The target is a copper-binding protein from a Candidatus Rokubacteria bacterium.

Target sequence: MISLARLSGQAPDGPVTMKTSPTDVGIAGFAFGPTKLTIAPGQYVTWTNADDSPHQITLAQSQERSAVLLKGQSHTQAFATAGVYEYTCGLHPNMKGSVEVK

Starting nanobody, numbered sequentially: QVQLVESGGGLVQPGGSLRLSCAASGFTIRDAWMYWVRQAPGKGPEWLSHMEAKKDTTKYTDSVKGRFTISRDNAKNTLYLQMNSLKPDDTAVYYCVALLLTPPYKEYWGQGTQVTVSS

This is the structural model for those sequences.
Amino acid sequence: MISLARLSGQAPDGPVTMKTSPTDVGIAGFAFGPTKLTIAPGQYVTWTNADDSPHQITLAQSQERSAVLLKGQSHTQAFATAGVYEYTCGLHPNMKGSVEVK
Amino acid sequence: QVQLVESGGGLVQPGGSLRLSCAASGFTIRDAWMYWVRQAPGKGPEWLSHMEAKKDTTKYTDSVKGRFTISRDNAKNTLYLQMNSLKPDDTAVYYCVALLLTPPYKEYWGQGTQVTVSS
């Protein structure tokens, strides 16, 4: 099987360095998957909407919200400070999820 | 200039019915995603139902499925929520919400109409 390392084609100076991938949350069936996500400080989360219905990420504490996500659109956000960040879809407040940063 | 005005709320006994209206102006209601959301005292908002833009496709949350019906009248540019078999737990302020599918893709909220289900 051809590995993704060959597709990257890069030979870094010294040992191979692995980049941290963004952690994905899918939006499908009017739910977040995973509902609860744990990341390290400085990592980012990418939400991608797979539903035909528009969705939006609204953080409970800060009231910060993403742009509305149409089908196939994504929102990416970094979390620098440790803590638990609860969120909903702003259009469907019954849809709930959380990001724990530790 | 987008405006949504809900009406039809009021006091009703358990088991009764109400029909909410949401008159829209500044946009064509068929071209937007249309929603009903309610907020009971001391609780967070709860999405109840929506009607898909440009289609007759509807969806309902489980607690109202079979009792509530969303519909729209494109000629009157008005969204409706027919509420049957009302329960005290349906007491809330009911909001009409529109998501327009043109930039900036913003949702607009009406002022809400109070529904009270009480003996």

Every structure and change in binding described here is computed, not measured.

## Variant 1: L101→F + E107→F

If L101→F + E107→F is made, the binder is predicted to bind far worse than the starting design. In that design, binder E107 in CDR3 forms a salt bridge with target R65 and rests against target L91, while binder L101 only grazes target L70. Phenylalanine cannot pair with arginine's charge, but the variant has no reliable placement, so neither substitution can be singled out.

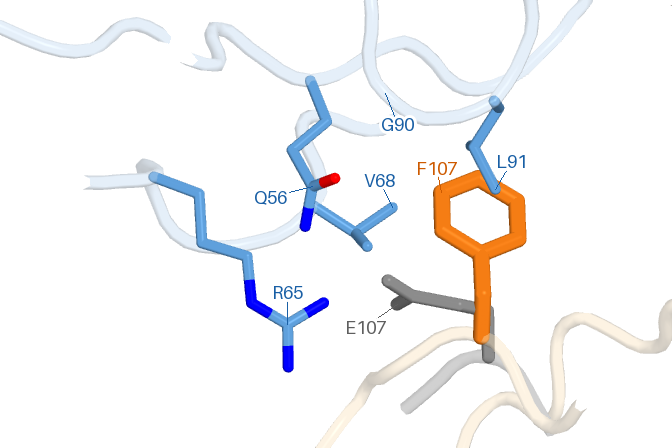
E107→F overlaid on the earlier pose near target R65 and L91, with the old side chain gray, the new one orange and target residues blue. Only one of the repeated predictions is pictured each time, with dashes for its possible hydrogen bonds; only those that persist from model to model count as bonds in the text.

## Variant 2: W33→Y + L99→P

Should the binder carry W33→Y + L99→P, its predicted affinity falls sharply. Binder W33 in CDR1 covers target D52, S53 and P54, and binder L99 in CDR3 meets target P54 and V68. The new pose is uncertain; shrinking both side chains plausibly leaves target P54 poorly covered.

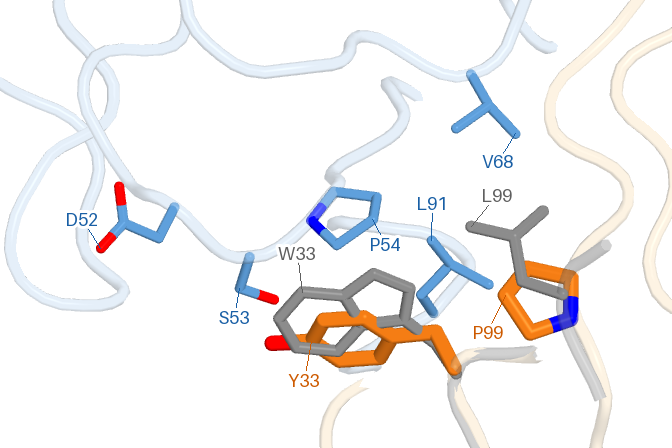
W33→Y + L99→P overlaid on the earlier pose near target P54 and V68.

## Variant 3: L101→P + E107→D

The predicted effect of L101→P + E107→D is roughly neutral, so the starting design remains the running best. The shorter D107 still pairs with target R65 but loses target L91, and P101 makes no lasting contact. Elsewhere, binder E52 gains a hydrogen bond to target S53 while binder W33 leaves target D52. These gains and losses may cancel.

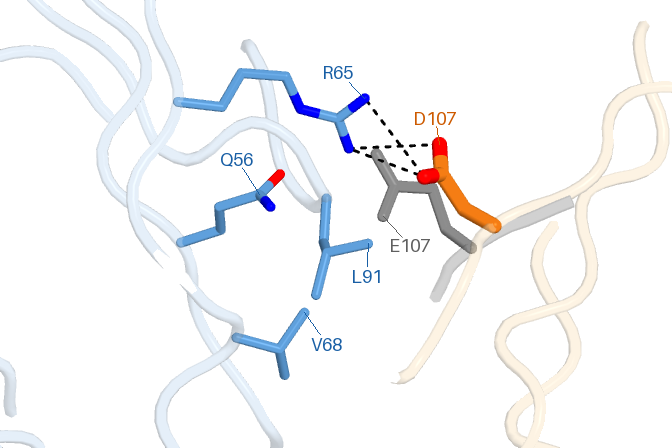
E107→D beside target R65 and L91.

## Variant 4: H50→L + Y105→H

With H50→L + Y105→H, the binder is expected to bind far worse. Binder H50 in CDR2 lies against target F30, and binder Y105 in CDR3 against target V68 and L70. Histidine may suit that hydrophobic pair less well, though no dependable pose emerges to check this.

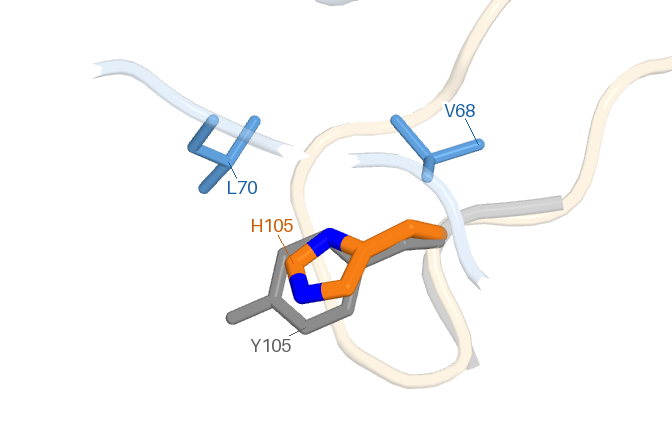
Y105→H overlaid on the earlier pose near target V68 and L70.

## Variant 5: L99→Y + Y105→R

Should the binder carry L99→Y + Y105→R, its modelled affinity drops steeply. Both original residues touch target V68. The variant cannot be placed with confidence, but a bulkier ring and a positive charge are plausibly poor partners for this nonpolar patch.

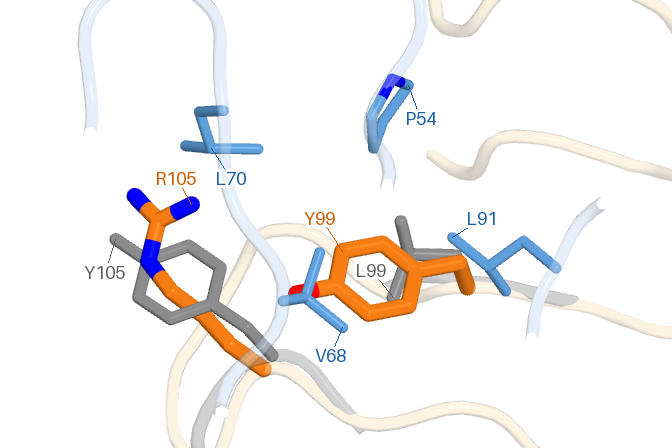
L99→Y + Y105→R overlaid on the earlier pose near target P54, V68 and L70.

## Variant 6: K59→R + E107→D

The computed effect of K59→R + E107→D is strongly favorable, and this becomes the running best. Binder R59 in CDR2 lies against target F30, as lysine did. D107 keeps both the salt bridge to target R65 and the contact with target L91, while binder Y105 loses target L70.

These contacts do not explain the gain. Arginine's flat guanidinium group may suit an aromatic ring better, and E107→D brought no net benefit in variant 3, but neither variant isolates one substitution.

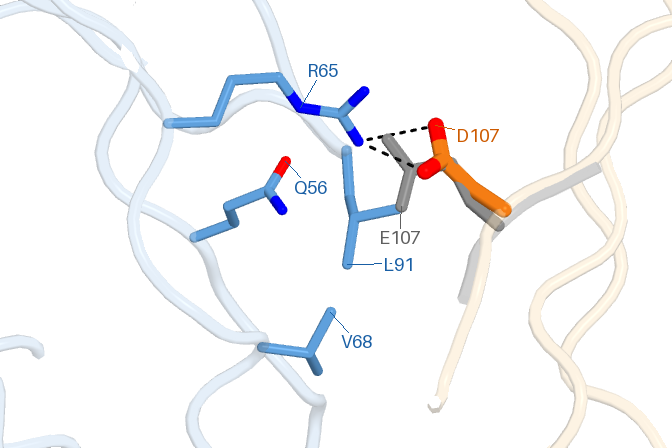
E107→D beside target R65 and L91.

## Variant 7: L101→A + Y105→W

If L101→A + Y105→W is made, predicted binding is far worse than for the new running best. Binder L101 only brushes target L70, whereas binder Y105 sits against target V68. Tryptophan may be too bulky there, although the unresolved pose leaves that a guess.

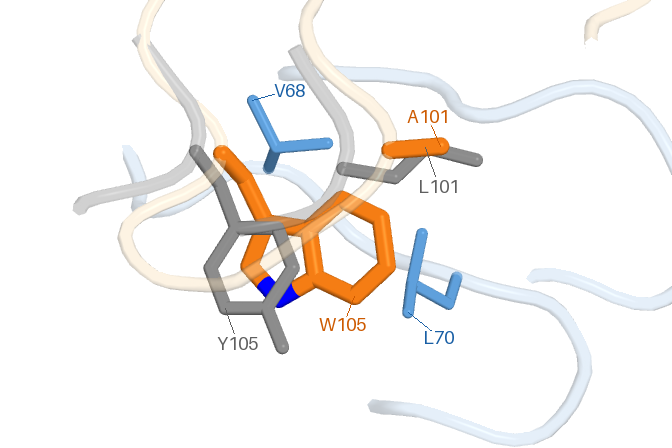
L101→A + Y105→W overlaid on the earlier pose near target V68 and L70.

## Variant 8: H50→S + D107→N

Should the binder carry H50→S + D107→N, its expected affinity falls a long way. In the running best, binder H50 touches target F30 and hydrogen-bonds to target H92. Serine may be too short for either, and asparagine removes the charge facing target R65. The new contacts cannot be trusted.

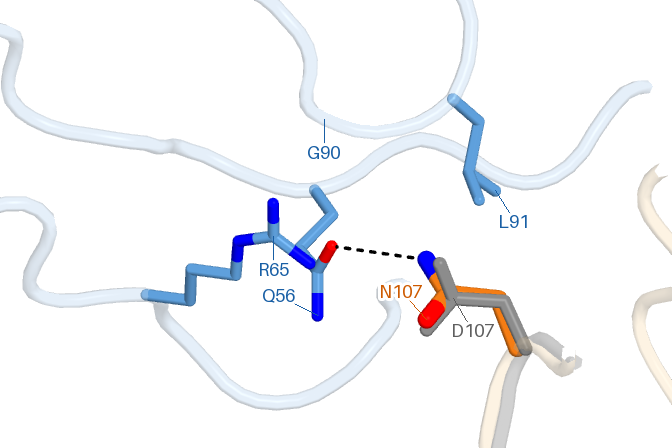
D107→N beside target R65 and L91.

## Variant 9: W33→F + L101→M

The modelled effect of W33→F + L101→M is strongly detrimental, and no clear binding arrangement emerges. Binder L101 has little contact to lose, so suspicion falls on the smaller ring at position 33, which may no longer span target D52, S53 and P54.

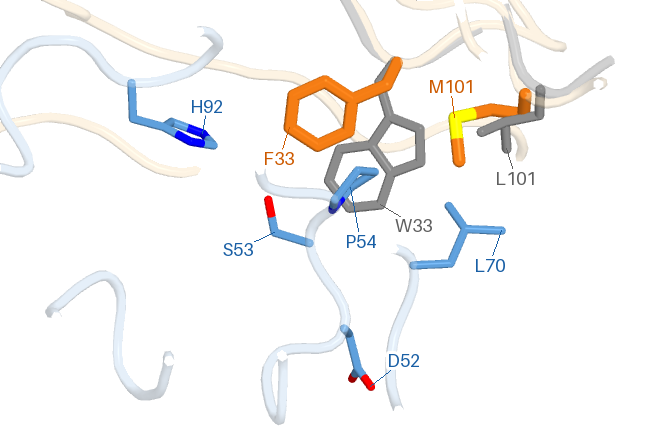
W33→F + L101→M overlaid on the earlier pose near target D52, S53, P54 and L70.

## Variant 10: H50→M + D107→I

If H50→M + D107→I is made, the binder is predicted to bind about equally well, and the running best stands. Binder M50 keeps target F30 but gives up the hydrogen bond to target H92. Binder I107 trades the salt bridge for nonpolar contact with target V68, retaining L91, and binder E46 now touches target N94. The salt bridge thus appears replaceable, perhaps because added packing compensates.

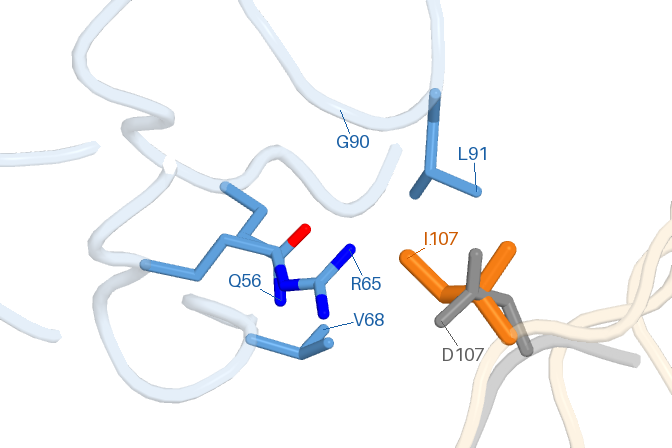
D107→I beside target R65, V68 and L91.

## Variant 11: Y105→L + D107→H

Should the binder carry Y105→L + D107→H, its computed affinity falls markedly, and its position on the target becomes uncertain. Leucine keeps a hydrophobic group available for target V68, but histidine may offer neither aspartate's pairing with target R65 nor isoleucine's packing.

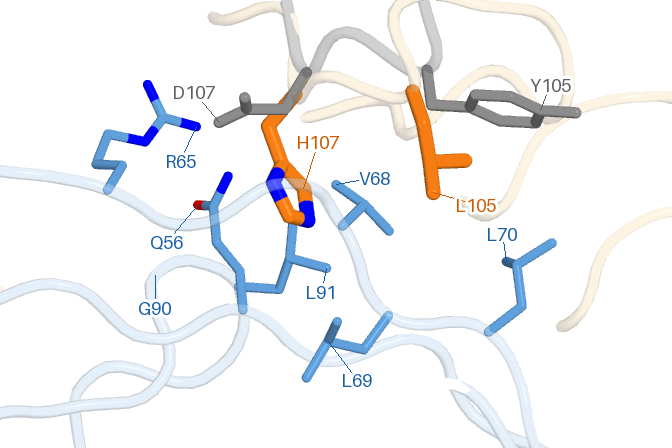
Y105→L + D107→H overlaid on the earlier pose near target R65, V68 and L91.

## Variant 12: Y105→W + D107→Q

The predicted effect of Y105→W + D107→Q is highly unfavorable. Binder W105 still meets target V68, with no new partner for its extra bulk. Binder Q107 keeps target L91 and exchanges the salt bridge for a hydrogen bond to target Q56, which may be a poor trade.

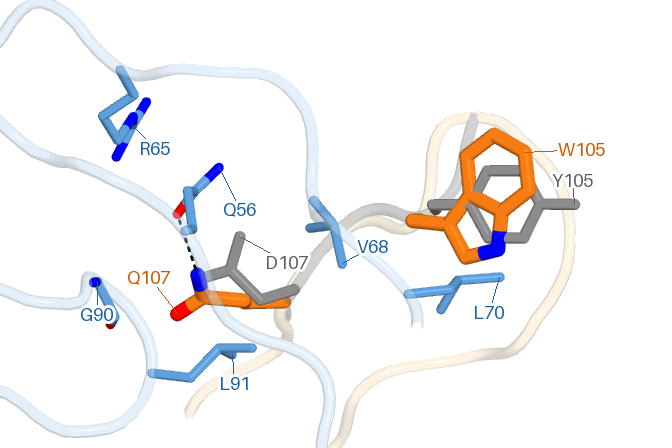
Y105→W + D107→Q beside target Q56, R65, V68 and L91.

## Variant 13: L99→P + D107→R

With L99→P + D107→R, the binder is expected to bind much worse. Binder P99 leaves target P54 and V68 for L91, and binder Y105 picks up target A67. Binder R107 hydrogen-bonds to target Q56 and the G90 backbone, but presses against the equally positive target R65. Repulsion and lost hydrophobic cover probably outweigh the new bonds.

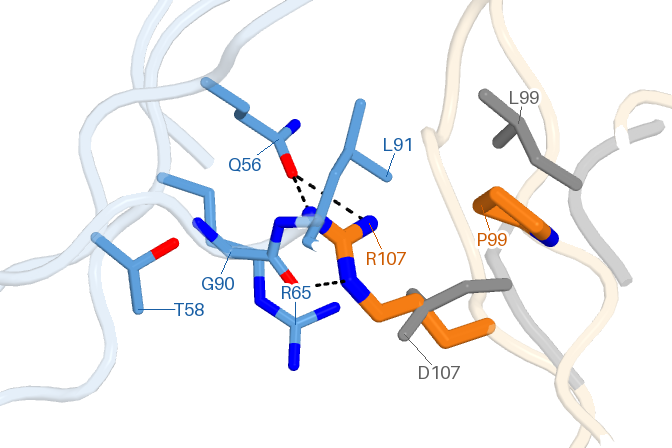
L99→P + D107→R near target Q56, R65, G90 and L91, with the old binder overlaid on the new pose.

## Variant 14: W33→F + H50→W

Should the binder carry W33→F + H50→W, its predicted affinity drops sharply. No credible pose is found. Phenylalanine again offers less surface to target D52, S53 and P54, while tryptophan may crowd the space that binder H50 occupies by target F30 and H92.

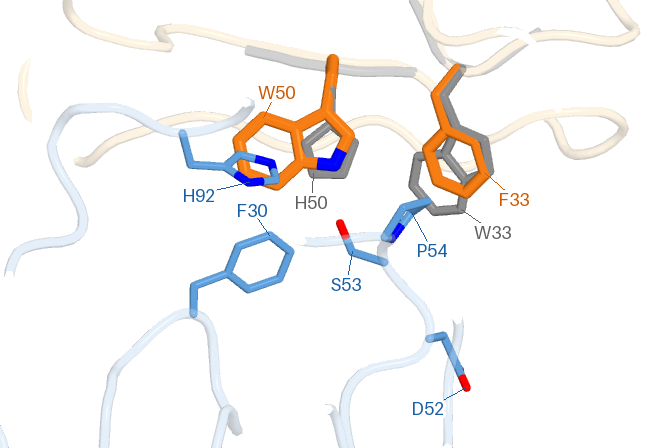
W33→F + H50→W overlaid on the earlier pose near target F30, P54 and H92.

## Variant 15: Y35→K + Y105→P

The computed effect of Y35→K + Y105→P is severely detrimental. Binder Y35 in CDR1 rests on target L91 and H92, where lysine might bury a charge. Proline could distort CDR3 beside target V68. The pose is too doubtful to separate these possibilities.

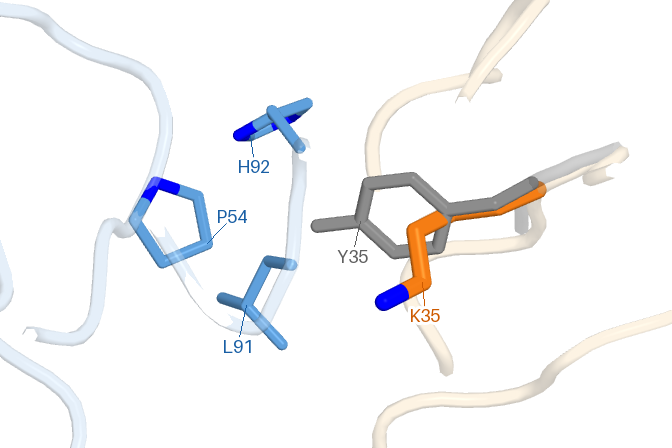
Y35→K beside target L91 and H92.

## Variant 16: T58→A + R59→K

If T58→A + R59→K is made, modelled binding is far worse. Binder position 58 makes no persistent target contact with either residue, and K59 still touches target F30. The contacts cannot account for the loss, but together with variant 6 it suggests that arginine matters here. An indirect effect of T58→A remains possible.

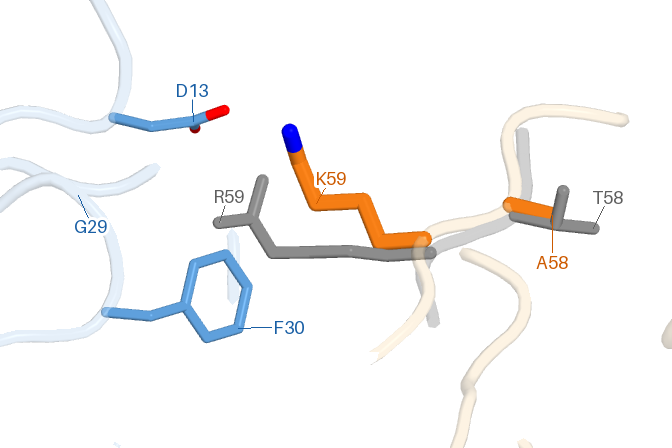
T58→A + R59→K near target G29 and F30.

## Variant 17: H50→Q + Y105→I

Should the binder carry H50→Q + Y105→I, its predicted affinity rises, and this becomes the running best. Binder Q50 retains target F30 and the hydrogen bond to target H92, and adds another to target S53. Its amide can both donate and accept, which may suit these polar neighbors. Binder I105 keeps target V68 using a smaller side chain. Either substitution could supply the gain.

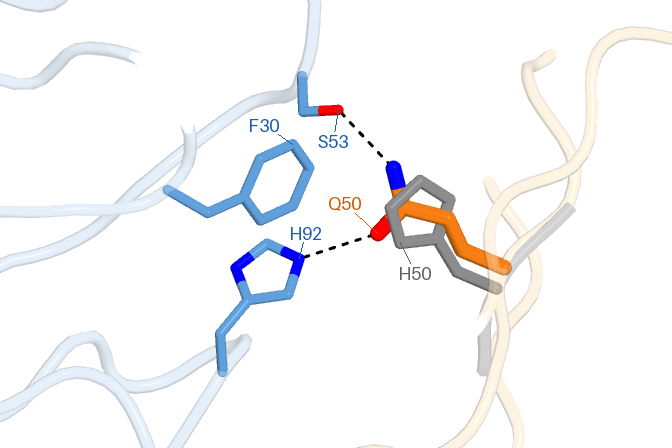
H50→Q beside target F30, S53 and H92.

## What the predictions favor

The best design overall is variant 17, carrying H50→Q + K59→R + Y105→I + E107→D. It has a confidently modelled interface and is predicted to bind far better than the start.

Final sequence: QVQLVESGGGLVQPGGSLRLSCAASGFTIRDAWMYWVRQAPGKGPEWLSQMEAKKDTTRYTDSVKGRFTISRDNAKNTLYLQMNSLKPDDTAVYYCVALLLTPPIKDYWGQGTQVTVSS

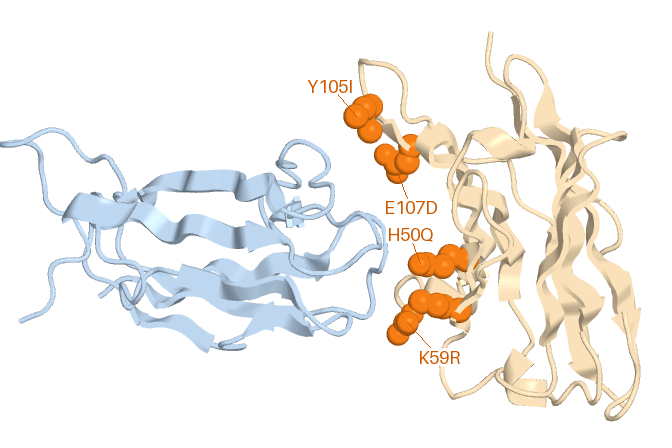
The final complex, target pale blue and binder pale orange, with side chains that differ from the start as orange spheres.

The predictions favor hydrophobic cover over the target's loops, supported by well-placed polar groups. Binder W33 spans target D52, S53 and P54, binder L99 covers target P54 and V68, and binder Y35 meets target L91. Every variant replacing one of these fares far worse, though always with a second substitution. The framework contributes too: binder P45 meets target P93, and binder W47 touches target F30 and H92 and makes a backbone hydrogen bond with target N94.

Around target F30, the favored binder residues are arginine at 59 and glutamine at 50, the latter also bonding to target S53 and H92. Against target V68, isoleucine at 105 is favored, but hydrophobicity alone is no guarantee, since the leucine and tryptophan variants fare badly. At 107, aspartate pairs with target R65 while touching L91, and isoleucine is tolerated alongside M50.

The predictions argue against a positive charge facing target R65, smaller rings at binder position 33, proline at 99 or 105, and extra bulk at 50 or 105.